The target is an ASCH domain-containing protein from Eubacteriales: MILFKPEHVEPILSGCKTQTRRLGKKRWKVGSVHQCRLSYRMEPFAYVRVTAVRRERLGNITDDDARREGYLSVEAYREAFERIYGFWDPDVDVWVVDFELVRQS

The starting binder is a 125-residue nanobody: QVQLVETGGGLVQAGGSLRLSCAASGRTVFILAMAWFRQAPGTEREFVALIRWLGSTYYADSVKGRFVISRDNDKNMAYLQMNSLKSEDTAIYYCGAITPRGYFRSRSESAVDYWGQGTQVTVSS

Co-folded model of the target and the binder:
Amino acid sequence: MILFKPEHVEPILSGCKTQTRRLGKKRWKVGSVHQCRLSYRMEPFAYVRVTAVRRERLGNITDDDARREGYLSVEAYREAFERIYGFWDPDVDVWVVDFELVRQS
Amino acid sequence: QVQLVETGGGLVQAGGSLRLSCAASGRTVFILAMAWFRQAPGTEREFVALIRWLGSTYYADSVKGRFVISRDNDKNMAYLQMNSLKSEDTAIYYCGAITPRGYFRSRSESAVDYWGQGTQVTVSS
Repeated sequence: MILFKPEHVEPILSGCKTQTRRLGKKRWKVGSVHQCRLSYRMEPFAYVRVTAVRRERLGNITDDDARREGYLSVEAYREAFERIYGFWDPDVDVWVVDFELVRQS
Repeated sequence: QVQLVETGGGLVQAGGSLRLSCAASGRTVFILAMAWFRQAPGTEREFVALIRWLGSTYYADSVKGRFVISRDNDKNMAYLQMNSLKSEDTAIYYCGAITPRGYFRSRSESAVDYWGQGTQVTVSS
């Protein structure tokens, strides 16, 4: 299960958002399928397959990565990150998870 | 599941205005889009307007410039402001909710996963 914000639902469904950055421990393996949810109590809105997992510094995000996160630029991503998490530290390590939408039957 | 309740219907003079509301409740499912459809006696249900969670709007040609759809995501409400009403706007107006399963279908009524009971709008000459 992967938790997202409401603003991420449509970008994930359209295929525009194919990447997410996560703090903490590695929780994902390449090839695994995960439910996408807004909360534990809500039904999944999508299913995704993990296609790549890498460790990098948060500040190493590029404009191409920001677009894969569903943002027009690194600046837009940073502003959203600060709004969601309350901080921006370019030197913190994150797990970068690439994924693709899986149709649910 | 999702329950939808329409309010704000009634009788109004031609040229007048009316505001419909739709409240969504019982929600373990994300409502990607909310839509209004209408049905006059002897006709099929027709699309009126749609609004996505991110704010994009779509209108039937017959109502463009006269009707305005909006939503309050925090309250899970949708609204239809109907201005410059004509007798041809007389119908039962239905609120519809489109969930992520409906995302890949067209804006036809088949994309709607949940319907309200409808509210009557009558425009008198």

The site centers on the target's helical residues E7, V9, E10, P11, L13 and S14. Around them lie F45, on a strand, and the loop residues P6, L38, R41, M42 and R103, with E43 also within reach. Numbering runs sequentially along each chain and follows no antibody scheme.

All structures and effects here come from comparing computed models, and none is measured. Each trial makes one mutation in the reference, the best design so far, which at first is the starting nanobody.

Trial 1 is P100N, in CDR3, and its predicted effect on binding is strongly negative. The binder's P100 rests against the target's L13 and F45, while the variant has no reliable docking arrangement. Asparagine is polar and lacks proline's rigid ring, so it may both suit this greasy patch poorly and loosen the loop.

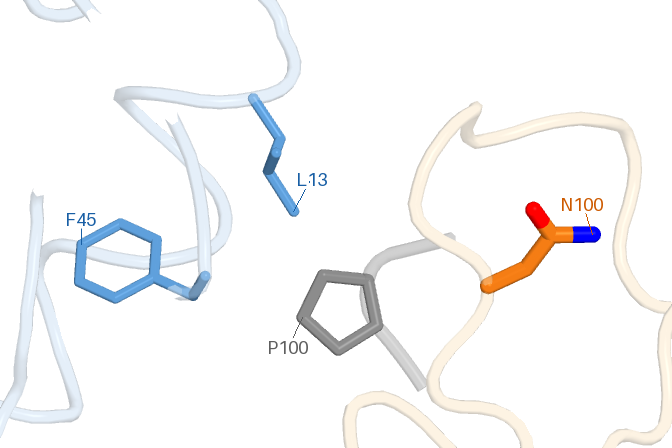
P100N laid onto the earlier pose near target L13 and F45, with the old side chain in gray, the new one in orange and target residues in blue. These views use one predicted model apiece and draw its polar contacts as dashes; the text follows the consensus of the predictions, so the two can differ.

Under L54T, the CDR2 mutation of trial 2, predicted affinity holds about steady. Leucine lies against the target's E7 and E10, whereas the shorter threonine keeps no consistent contact. The binder's neighboring W53 gains a hydrogen bond to E10, which may offset the loss. The reference keeps L54.

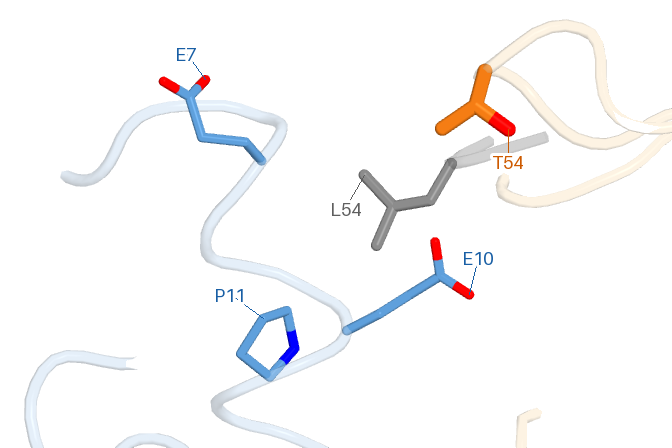
L54T beside target E7, E10 and P11.

Trial 3 tests R52N, also in CDR2, and this variant is expected to bind far less tightly than the reference. The binder's R52 forms a salt bridge with the target's E10. Asparagine is short and uncharged, so it cannot reproduce that pairing, and the complex no longer takes a dependable shape.

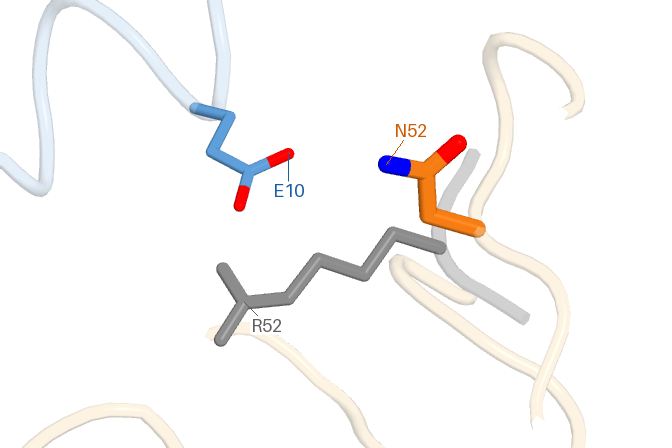
R52N beside target E10.

With R101G in trial 4, modelled binding holds about level. Neither arginine nor glycine at this CDR3 position stays in touch with the target, which probably explains why such a large side chain can go with little effect. The mutation is not carried forward.

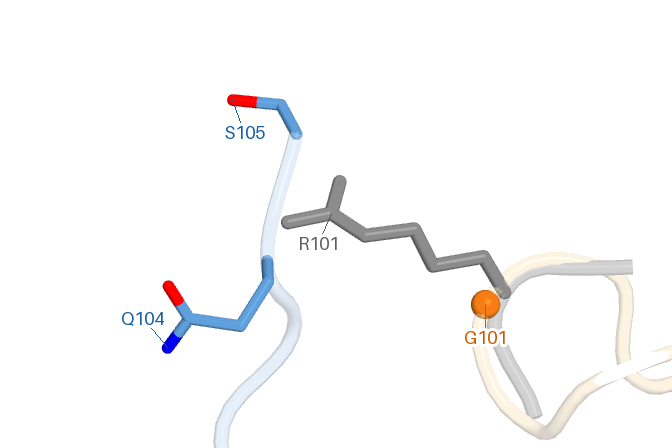
R101G near target Q104 and S105.

R52K, in trial 5, is predicted to strongly disfavor complex formation. Lysine keeps the positive charge that pairs with the target's E10, yet the binder's placement becomes uncertain. Charge alone seems insufficient: arginine reaches farther, and its flat guanidinium group can engage both oxygens of a carboxylate.

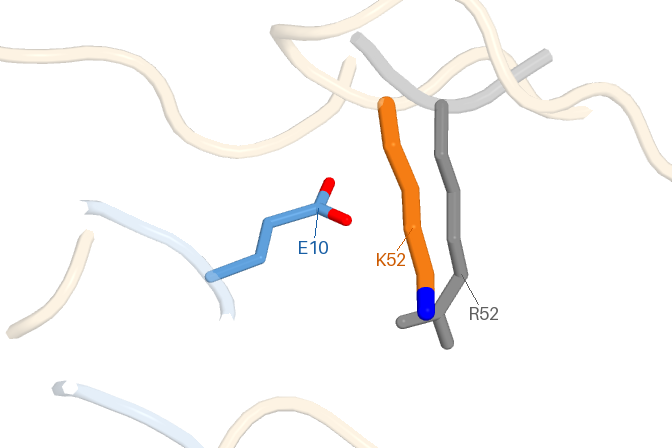
R52K beside target E10.

Trial 6 makes T28D in CDR1, with a strongly negative computed effect on binding. The binder's T28 hydrogen bonds to the target's E43, including a link between the two backbones. The aspartate variant finds no convincing fit, possibly because it brings a negative charge close to that glutamate.

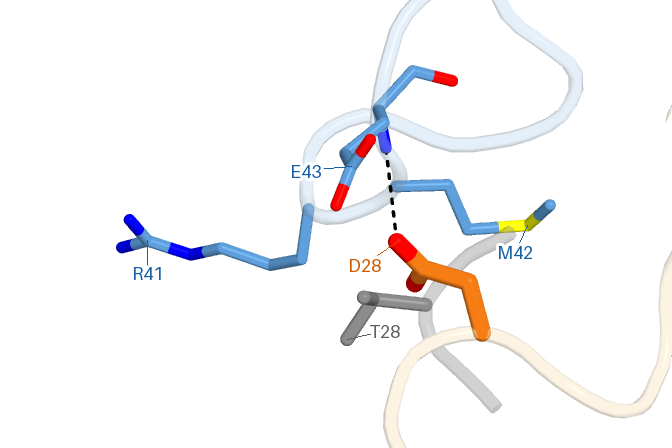
T28D beside target R41, M42 and E43.

Under L32A, in trial 7, predicted affinity goes down sharply. This CDR1 leucine sits against the target's E10 and L13, and with alanine there is no trustworthy model of the complex. A lone methyl group is probably too small to fill the space next to the helix.

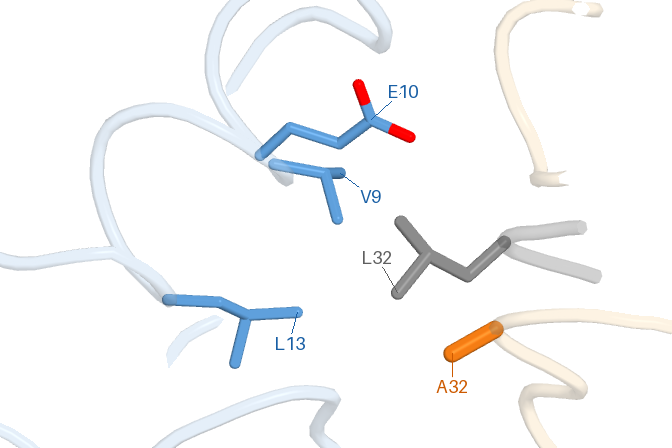
L32A beside target V9, E10 and L13.

The R52Q variant of trial 8 is expected to bind much less tightly than the reference. Glutamine is longer than asparagine and can donate hydrogen bonds, but it has no charge for a salt bridge with the target's E10. The binding mode again goes unresolved.

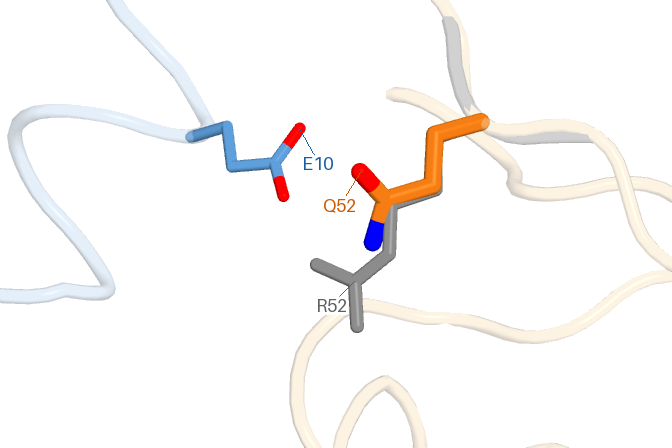
R52Q laid onto the earlier pose, beside target E10.

With F30I in trial 9, modelled binding worsens greatly. The binder's F30, in CDR1, nestles against the target's P6, V9 and L38, all nonpolar. Isoleucine is hydrophobic too, but yields no clear docking position, which suggests that this patch needs the breadth of a flat ring.

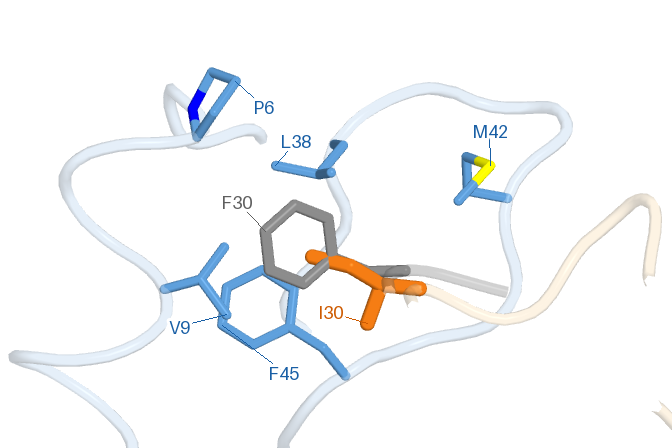
F30I among target P6, V9, L38, M42 and F45.

R52E, in trial 10, is predicted to work heavily against complex formation. It replaces the positive partner of the target's E10 with another negative charge. Attraction presumably turns into repulsion, and the nanobody has no well-defined seat on the target.

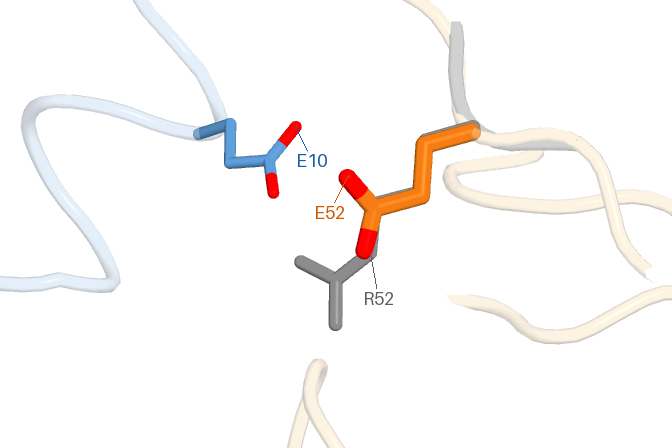
R52E laid onto the earlier pose, beside target E10.

Trial 11 is F30E, and its expected effect on binding is strongly negative. The ring that covers the target's P6, V9 and L38 gives way to a carboxylate, and no credible complex emerges. Burying a charge there would mean stripping away its water with little in return.

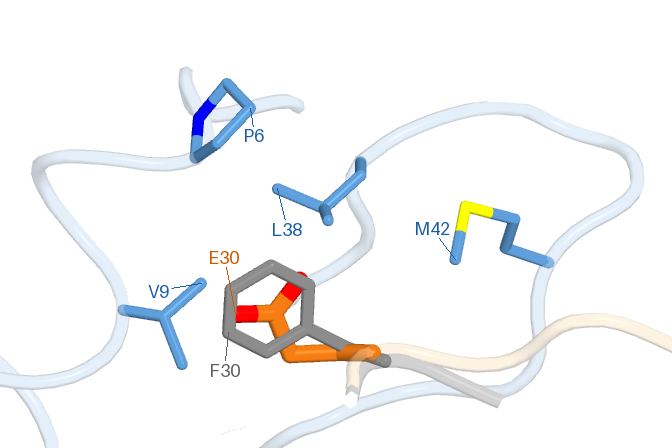
F30E laid onto the earlier pose, near target P6, V9, L38 and M42.

Under T28F, in trial 12, predicted affinity goes up. Phenylalanine gives up one of threonine's hydrogen bonds to the target's E43, keeps the backbone link, and now leans on the target's R41. An aromatic ring is a good partner for arginine's long chain and flat, charged tip. That contact appears to outweigh the losses, which include the binder's P100 coming away from L13. The T28F design becomes the reference.

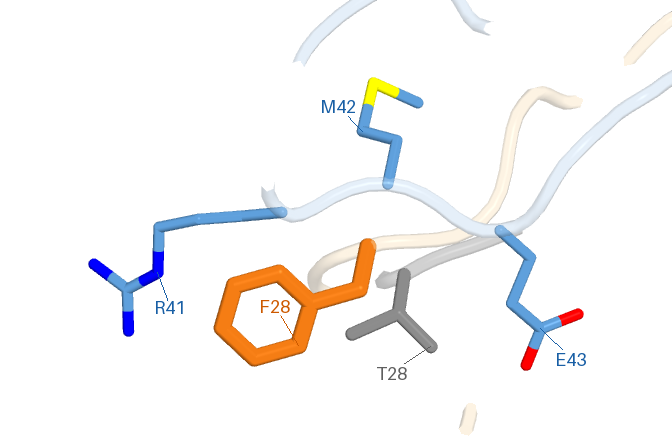
T28F beside target R41, M42 and E43.

The F30G variant of trial 13 is expected to bind far more weakly than this new reference. Glycine leaves no side chain to meet the target's P6, V9 and L38, and may also make CDR1 floppier. The two proteins settle into no reliable arrangement.

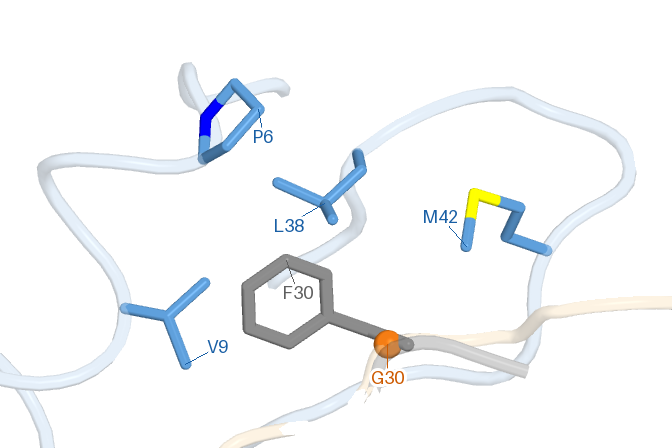
F30G laid onto the earlier pose, near target P6, V9, L38 and M42.

With F30Y in trial 14, computed binding worsens steeply. Tyrosine keeps the ring and adds only a hydroxyl, yet the docking becomes doubtful. The space by the target's P6, V9 and L38 may be too snug or too nonpolar for that extra group.

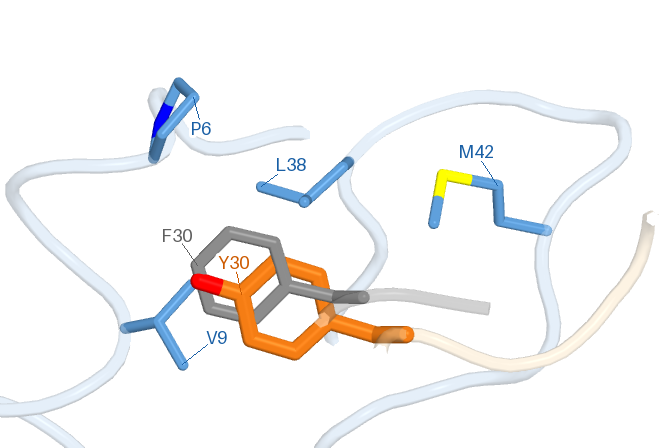
F30Y among target P6, V9, L38 and M42.

L32I, in trial 15, is predicted to favor complex formation. In the reference carrying F28, the binder's L32 only grazes the target's V9, E10 and L13. Isoleucine sits firmly against E10, and the binder's L54 picks up contact with that glutamate as well. Branching closer to the backbone seems to place the same bulk more usefully. The reference now carries both T28F and L32I.

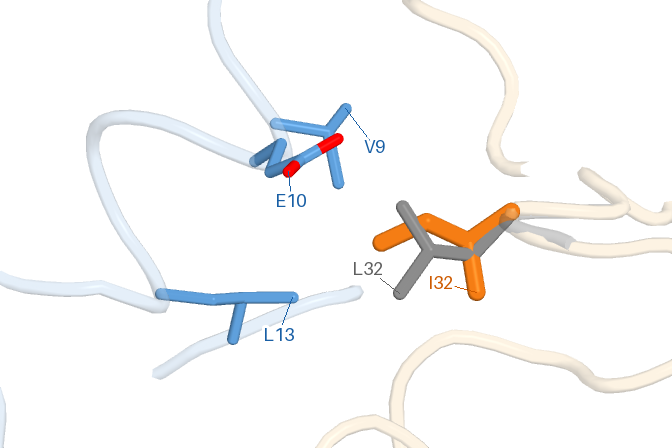
L32I beside target V9, E10 and L13.

Trial 16 revisits F30I on this background, and the predicted effect is strongly negative. Without the ring against the target's P6, V9 and L38, the complex is again poorly defined. The changes at binder positions 28 and 32 evidently do not make up for it.

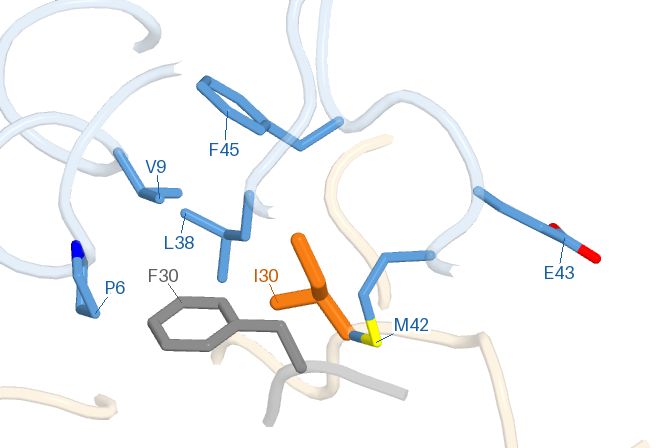
F30I among target P6, V9, L38, M42, E43 and F45.

Under L54E, in trial 17, modelled affinity goes down. The binder's L54 now spans the target's E7, E10 and P11, while glutamate makes no lasting contact, plausibly repelled by the two acidic residues. The binder's R52 and Y103 also stop pressing against E10. F28 regains a backbone hydrogen bond to E43 that had lapsed in the reference, and P100 returns to L13, but these apparently do not cover the cost.

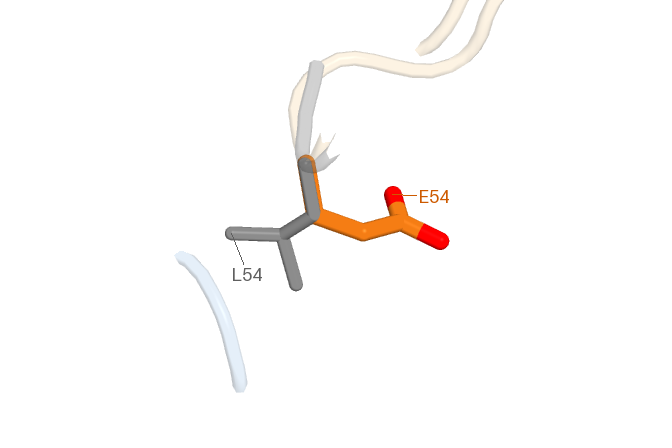
L54E with the earlier binder laid onto the new pose and no target residues drawn.

The L54V variant of trial 18 is expected to bind far less tightly than the reference. The shorter valine still meets the target's E10 but misses E7 and P11. The binder's R52 loses its packing against E10, while F28 and V29 gain contacts with E43. The contacts do not explain why valine fares worse than glutamate. Similarly sized threonine is tolerated in trial 2, but on a different background, so size alone cannot be blamed.

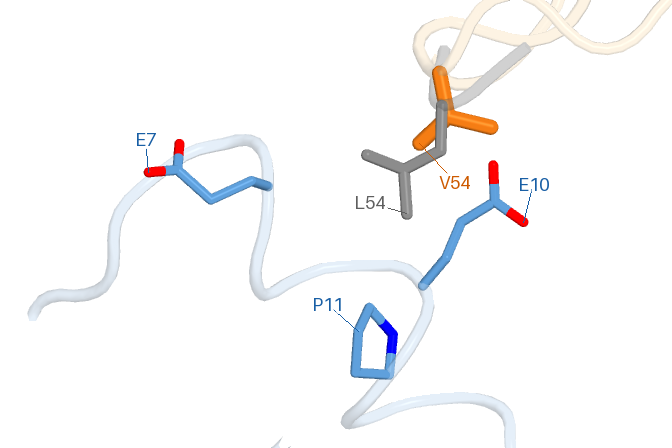
L54V beside target E7, E10 and P11.

With W53E in trial 19, predicted binding worsens markedly. This CDR2 tryptophan covers the target's P6 and E7, whereas glutamate merely brushes E10, and the binder's L54 loses hold of E7 too. Trading a broad ring for a negative charge beside an acidic helix probably costs both packing and electrostatic fit.

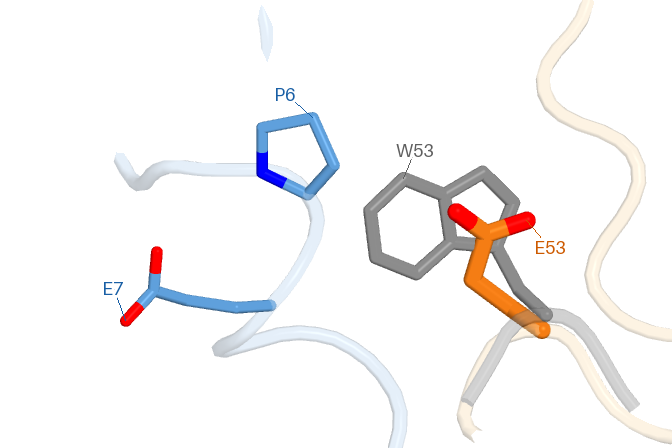
W53E beside target P6 and E7.

The best design overall carries T28F and L32I. Its interface is modelled with confidence, and it is predicted to bind far better than the starting nanobody: QVQLVETGGGLVQAGGSLRLSCAASGRFVFIIAMAWFRQAPGTEREFVALIRWLGSTYYADSVKGRFVISRDNDKNMAYLQMNSLKSEDTAIYYCGAITPRGYFRSRSESAVDYWGQGTQVTVSS

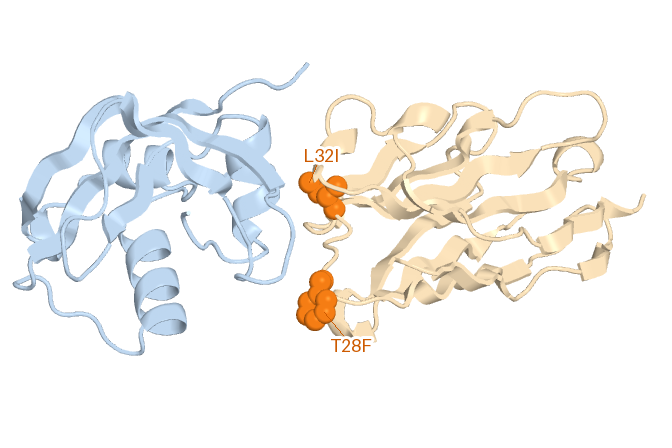
The final complex, with the target in pale blue, the binder in pale orange and the side chains that differ from the start as orange spheres.

For this target, the predictions favor a binder that surrounds E10 and covers the nonpolar surface nearby. Binder position 52 calls for arginine, which both packs against E10 and forms a salt bridge with it; even lysine is no substitute. Position 30 calls for phenylalanine against the target's P6, V9 and L38, with smaller, charged and hydroxyl-bearing replacements all disfavored.

Around these anchors, the models prefer an aromatic ring at binder position 28 against R41, isoleucine at 32 against E10, tryptophan at 53 over P6 and E7, and proline at 100 against F45. Leucine is the safest choice at 54, where it spans E7, E10 and P11. The binder's Y103 also lies on E10 and L13, though it is untested, while position 101 tolerates glycine.

The predictions argue against shrinking the side chains at 30 and 32, and against negative charge at 28, 30, 52, 53 or 54. Most of those positions face the target's own glutamates, and position 30 faces a hydrophobic patch.